The target is a FeoA family protein from Methanobrevibacter, one of a group of small proteins associated with ferrous iron uptake. The site combines a helix with neighbouring strands and loops, offering a hydrophobic patch bordered by charged residues.

Target sequence: MKRTLTDAKPGETVKLVKFHDTGNVDLRRHLLGMGFVKGAEITIKKVATLGDPIEMSIKGYDVCLRKEEAENIEIK

Starting antibody Fv: VH: QVQLVESGGGVVKPGGSLRVSCVVSGFTFSRSIMHWVRQAPGKGLEWVSSIISEDALINYAESVKGRFTISRDNAKNSLYLQMNSLRAEDTAVYYCARLSMRSVRDTWLDPWGQGTLVTVSS VL: QAVVTQPPSVSGAPGQRVIISCTGSGSYFGAGNYVHWYQQLPGTAPKLLIYGNNKRSSGVPDRFSGSKSGTSASLAITGLQAEDEADYYCQSNEVPLVLVFGGGTKLTVL

A model of the two together, with the target as the first chain:
């Protein structure tokens, strides 16, 4: 099983590898439009107590993802 | 505390140009996603444009695409909207606002500036 | 583009309960998307009232509440007061970073 964004710990910087195909075209469009592209560097800032939301930095700005949004993003 | 202050509104003839500005304090502007929203007199709110970074990830409403340019200067904590080829229907109060979110599909505007009036009139 | 529909006006007497509806068109308004509400007092900028369907912004009295079911969202105001007379807007997202507002509802307190 490959690492996903939900496996990254606070303070860790990772690179986006690809999206796993879940058929959720709408979510993929939202993520791509916010700069979640192959090779993007993502730094995990905080993970809320229940694992949701996950606060992160990408390309110098801050975003939040839900666990189900992040679990389909493969990282290295 | 947190302030967003718009300026640069005024009266301009159809076909003219005007730039409105928004100066920000009280939060880290360079890390924030910013929006312009307008409201024609007696009408509802209309989303206009958004910007993530100084040179990428910009969106426009179809009604303004090709005529308006959003930009930002992070060193000056300033957001801009350059409005060209202005039309009567562009008459509105123009608000700047910061995007807040819990996720990429759960996003809202907070706070808002007080707005600057642009009037396009012969 | 999604169309988000609100009644143009609602009214109620002081102390009554009113409900303002917000209904989205298209597949993007509904499952997986959240609805937010803004209050705009006469002559002022909009301010956040409810976010994430049902969470009150700081300082908002608990007589304001939000809910969402299917493609419809509601703002409920109980114990209606004269100062509640304002315009109310719902908002959601259609695509990334593109916000969609309802047409607004004028609340009149009789």
């Amino acid at each position: 099983m490959k690492r996903t964004l939900t496996d990254a710990k606070p303070g860790e910087t990772v690179k986006l590898v690809k999206f796993h195909d879940t058929g959720n075209v709408d979510l993929r469009r939202h993520l791509l439009g916010m700069g979640f592209v192959k090779g993007a560097e993502i730094t995990i800032k905080k993970v809320a107590t229940l694992g949701d939301p996950i606060e992160m930095s990408i390309k110098g700005y801050d975003v939040c993802l839900r666990k189900e949004e992040a679990e389909n993003i493969e990282i290295k | 505390q947190v302030q967003l202050v718009e300026s640069g509104g005024g009266v301009v003839k159809p076909g003219g140009s005007l730039r409105v500005s928004c100066v920000v304090s009280g939060f880290t502007f360079s890390r924030s996603i910013m929006h312009w929203v307008r409201q024609a007199p007696g009408k509802g709110l209309e989303w206009v444009s958004s910007i993530i970074s100084e040179d990428a990830l910009i969106n426009y409403a179809e009604s303004v695409k090709g005529r308006f340019t959003i930009s930002r200067d992070n060193a000056k904590n300033s957001l801009y909207l350059q409005m060209n080829s202005l039309r009567a229907e562009d008459t509105a109060v123009y608000y700047c606002a910061r995007l807040s979110m819990r996720s990429v599909r759960d996003t809202w505007l907070d706070p808002w500036g007080q707005g600057t009036l642009v009037t396009v009139s012969s | 583009q999604a169309v988000v529909t609100q009644p143009p006006s609602v009214s109620g007497a002081p102390g009554q309960r009113v409900i303002i509806s917000c209904t989205g068109s298209g597949s993007y308004f509904g499952a997986g998307n959240y609805v937010h509400w803004y209050q705009q007092l006469p002559g002022t900028a909009p301010k956040l009232l409810i976010y994430g369907n049902n969470k009150r912004s700081s300082g908002v009295p608990d007589r304001f509440s939000g809910s969402k079911s299917g493609t419809s969202a509601s703002l409920a105001i109980t114990g209606l007061q004269a100062e509640d007379e304002a315009d109310y807007y719902c908002q959601s997202n259609e695509v990334p970073l593109v916000l969609v507002f309802g047409g607004g509802t004028k609340l009149t307190v009789l």

Every structure and every verdict on binding here comes from computation, with nothing measured. Antibody residues carry H: or L: for heavy or light chain and are numbered sequentially along each; unprefixed residues belong to the target. Each mutant is built on, and compared with, the incumbent, the best design so far.

## Mutant 1

H:M101S shortens a methionine lying against V63 and C64, and L:V95G removes a valine grazing R29 and H30. The pair comes out behind in the prediction. Serine keeps only a faint contact with C64, so lost hydrophobic packing is the likely cost.

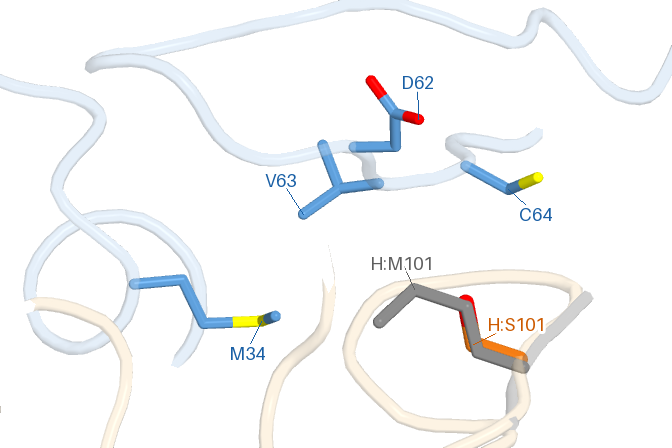
H:M101S near V63 and C64, with the old side chain gray, the new one orange and target residues blue. Each close-up shows one of several predicted models, with close polar atoms joined by dashes; the discussion ignores those that don't recur across predictions.

## Mutant 2

H:I52T changes a residue touching M34 and Y61, and H:T107K one with no stable contact. This is predicted to improve binding and becomes the incumbent. Threonine keeps Y61, H:L57 takes over at M34, and the lysine brushes H30. Repacking around M34 may help, though neither mutation is tested alone.

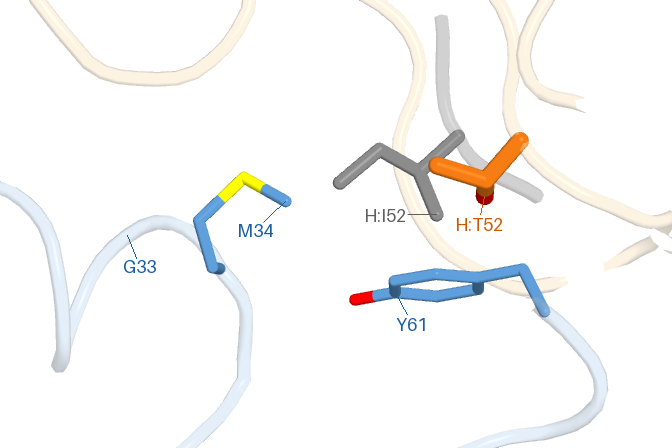
H:I52T beside M34 and Y61.

## Mutant 3

H:T52K replaces the threonine on Y61, while H:S103T alters a serine that touches R66 and hydrogen-bonds to E69. Together they are predicted to impair binding. Lysine reaches both M34 and Y61, but the E69 bond disappears and L:L97 leaves M34. Those losses, or a charge beside the hydrophobic patch, could be responsible.

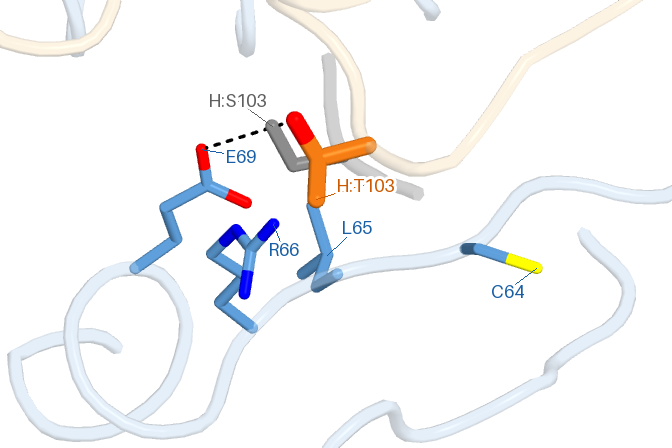
H:S103T beside R66 and E69.

## Mutant 4

H:T52K, H:R105Y, L:Y34F and L:L97R come together. The arginine forms a salt bridge with D26 and touches L27 and H30; the threonine meets Y61, the tyrosine grazes R66, and the leucine covers M34. In the prediction, this mutant falls far behind. It cannot be placed reliably on the target, so no contacts explain why.

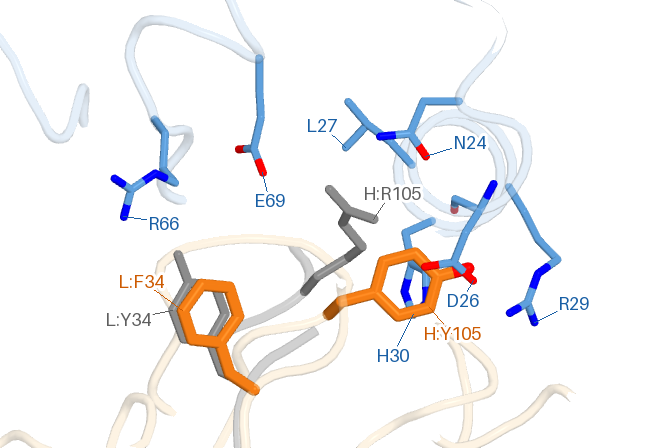
H:R105Y and L:Y34F overlaid on the incumbent's pose, near D26, H30 and R66.

## Mutant 5

H:S53T changes a serine bonded to the K59 backbone. H:V104M lengthens a valine nestled among H30, L31, M34 and L65. The mutations are predicted to diminish binding. Threonine meets G60 and Y61, and methionine adds L27 and E69, but H:S103 loses its E69 bond and H:R105 leaves L27 and H30. The larger residue may displace its neighbours.

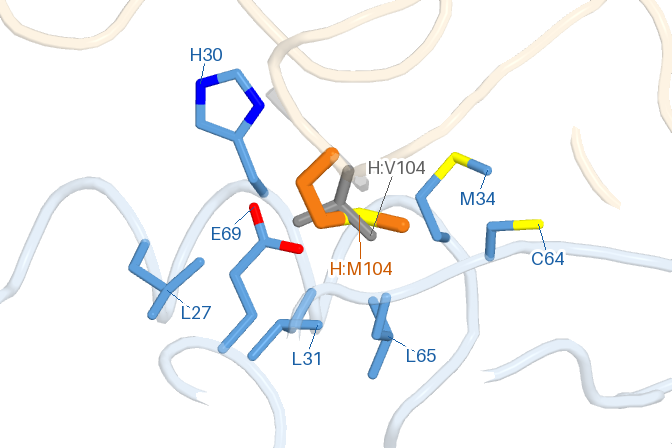
H:V104M among L27, H30, L31, M34 and L65.

## Mutant 6

H:R105Y removes the arginine paired with D26, and H:K107E reverses a charge lightly touching H30. The prediction puts this far behind. Tyrosine hydrogen-bonds to H30, but the salt bridge and L27 contact are gone, and glutamate finds no steady partner. A more negative loop may suit the acidic D26 and E69 poorly.

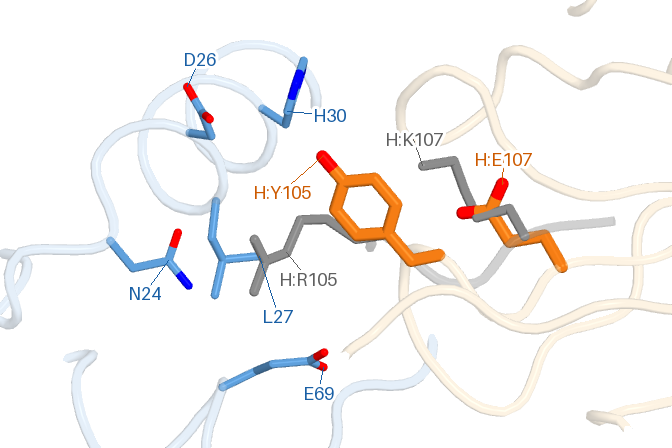
H:R105Y and H:K107E with D26, L27 and H30.

## Mutant 7

H:S103V removes the hydroxyl bonded to E69, and L:E94D shortens a residue with a backbone hydrogen bond to R29. This is predicted to impair binding severely. Valine contacts C64 and R66, aspartate only skims R29, and H:R31 loses its backbone bond to D62. A branched residue at H:103 may shift the antibody along the strand.

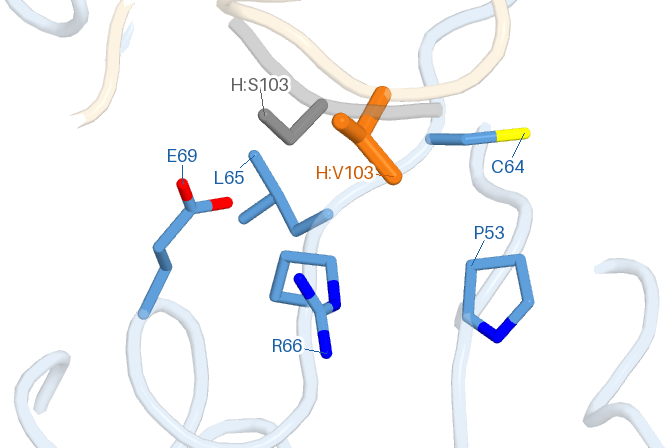
H:S103V near C64, R66 and E69.

## Mutant 8

L:N93I replaces an asparagine grazing H30, and L:L97R the leucine on M34. Predicted binding is about unchanged, so the incumbent stays. Isoleucine rests against H30, while arginine trades M34 for a hydrogen bond to the G33 backbone. The gains and losses plausibly cancel.

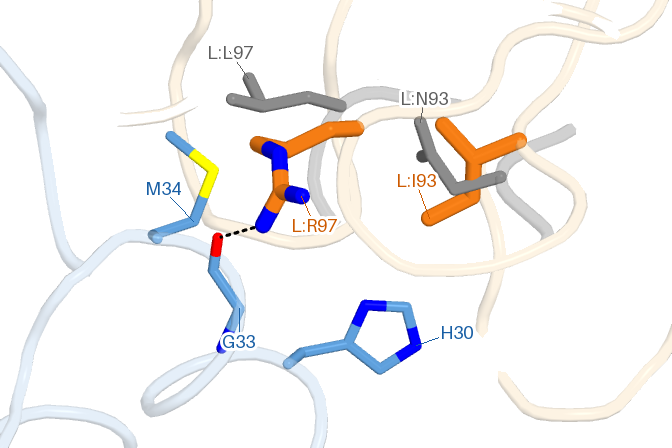
L:N93I and L:L97R around H30, G33 and M34.

## Mutant 9

H:R31D reverses the charge of a residue holding D62 by a salt bridge and a backbone bond. H:T52W enlarges the threonine on Y61. The pair comes out far behind in the prediction, with no dependable bound arrangement. Repulsion from D62 and crowding at Y61 are reasonable guesses only.

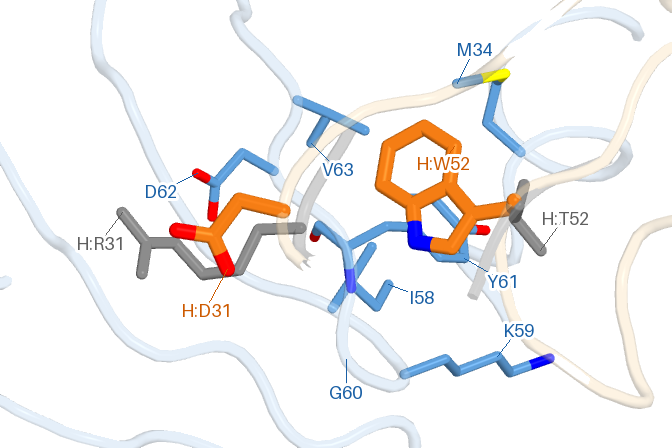
H:R31D and H:T52W overlaid on the incumbent's pose, near Y61 and D62.

## Mutant 10

H:L57I reshapes a contact with M34, and L:P96A replaces a proline against H30, G33 and M34. These are predicted to boost binding, and both carry forward. Isoleucine retains M34, alanine makes a backbone hydrogen bond with H30, and H:V104 gains one with E69. Removing proline frees a backbone NH and may let the loop settle better.

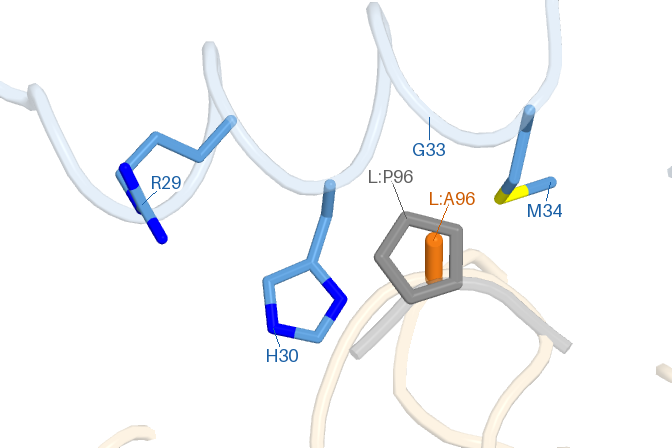
L:P96A beside H30, G33 and M34.

## Mutant 11

H:R31F replaces the arginine paired with D62, and L:Y34W a tyrosine now hydrogen-bonded to R66. They are predicted to diminish binding sharply. Both rings touch the same partners and the D62 backbone bond survives, but the salt bridge, the R66 bond and the bond from H:V104 to E69 vanish. Packing apparently cannot replace these polar interactions.

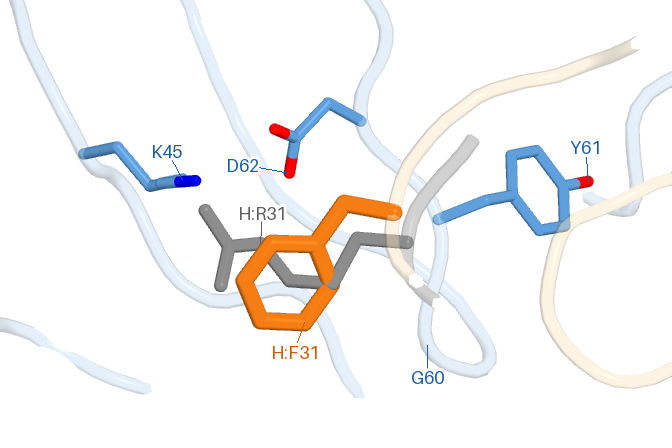
H:R31F near K45 and D62.

## Mutant 12

H:S30K and H:S53G change residues grazing G60, H:R102G removes a positive charge near R66, and L:L97I alters the leucine on M34. The combination lands far behind in the prediction. Most of these positions keep similar contacts, but H:M101 leaves M34 and H:V104 leaves E69. Glycine at H:102 may loosen the loop enough to outweigh any relief from repulsion.

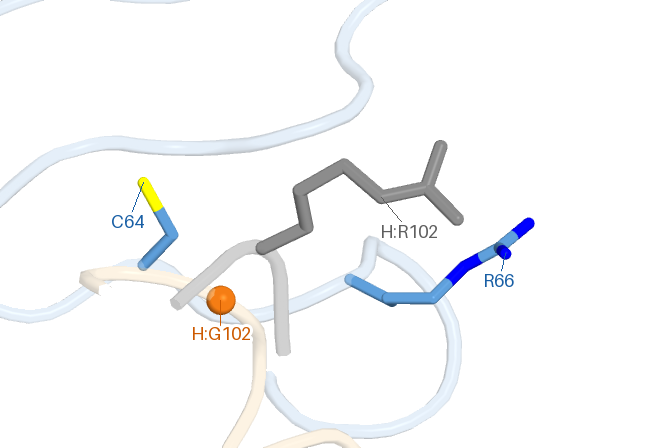
H:R102G near C64 and R66.

## Mutant 13

H:E54D shortens a glutamate brushing K59 and G60, and H:S103G trims the serine on R66. H:R105F replaces the arginine on D26 and H30, and L:V95G the valine on H30. The set comes out ahead in the prediction and becomes the incumbent.

Aspartate forms a salt bridge with K59 and touches Y61, H:G103 bonds backbone to backbone with C64, and phenylalanine lies across D26, L27 and H30. Together these seem to outweigh losing the D26 salt bridge and some light-chain hold on H30, including the L:A96 bond. No single mutation can claim the credit.

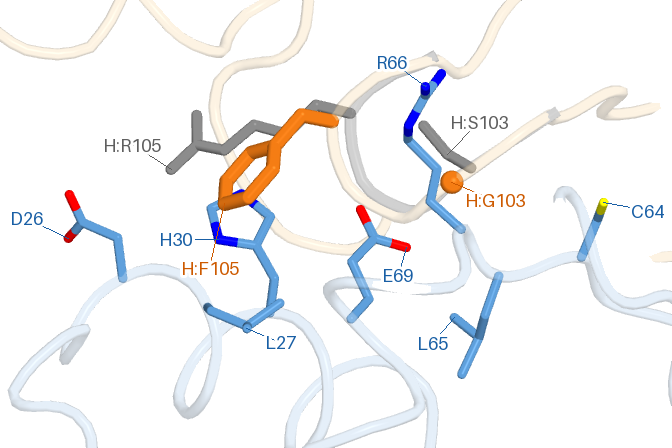
H:R105F and H:S103G with D26, L27, H30 and C64.

## Mutant 14

H:G103Y enlarges the glycine bonded to C64, and H:F105V shrinks the ring spanning D26, L27 and H30. This is predicted to impair binding greatly. Tyrosine touches P53, C64, L65 and R66 but lacks the backbone bond, valine keeps only H30, and H:R31 loses its D62 backbone bond. Added bulk probably spoils the fit along the strand, while the helix loses cover.

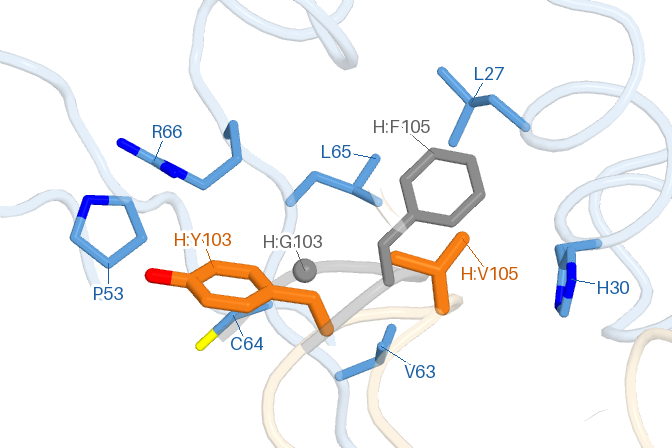
H:G103Y and H:F105V with H30, P53, C64 and R66.

## Mutant 15

H:S30N and L:G95Y change residues skimming G60 and H30, respectively. H:I57N replaces an isoleucine on M34, and H:M101L a methionine spanning M34, V63 and C64. The result trails far behind in the prediction. H:N57 bonds to the G33 backbone and L:Y95 meets R29, but leucine retains only V63 and L:Y34 loses its R66 bond. Uncovering M34 is a likely contributor.

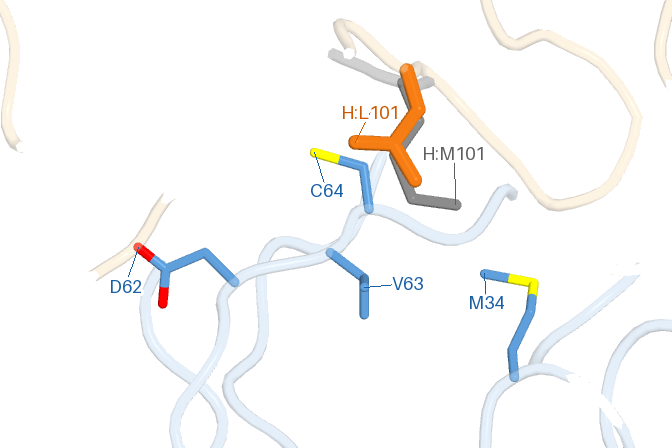
H:M101L near M34, V63 and C64.

## What the target wants

Mutant 13 is the overall best, far ahead of the start in predicted binding and with a confidently modelled interface. It carries H:I52T, H:E54D, H:L57I, H:S103G, H:R105F, H:T107K, L:V95G and L:P96A.

Final sequence: VH: QVQLVESGGGVVKPGGSLRVSCVVSGFTFSRSIMHWVRQAPGKGLEWVSSITSDDAIINYAESVKGRFTISRDNAKNSLYLQMNSLRAEDTAVYYCARLSMRGVFDKWLDPWGQGTLVTVSS VL: QAVVTQPPSVSGAPGQRVIISCTGSGSYFGAGNYVHWYQQLPGTAPKLLIYGNNKRSSGVPDRFSGSKSGTSASLAITGLQAEDEADYYCQSNEGALVLVFGGGTKLTVL

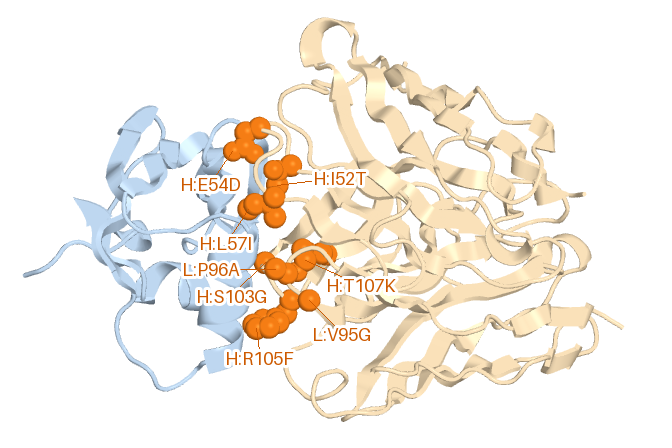
The final complex, with the target pale blue, the antibody pale orange and mutated side chains as orange spheres.

Since mutations always came in groups, preferences at single positions are inferences. The predictions favor hydrophobic cover for M34 from H:I57, H:M101, H:V104 and L:L97, although the last can be traded in some company. Modest side chains at H:33 and H:52 suit Y61. Along the helix, they favor phenylalanine at H:105 and alanine at L:96, and the D26 salt bridge appears dispensable.

Around that core, they favor matched polar partners: H:R31 for D62, H:D54 for K59 and L:Y34 for R66. Backbone bonds to D62 and C64 anchor the strand, with glycine at H:103 allowing a close approach.

The predictions argue against branched or bulky residues at H:103, lysine or tryptophan at H:52, a longer side chain at H:104, and giving up H:M101, H:R31 or H:R102. Extra contacts seem to be worth little when they pull neighbouring residues off the target.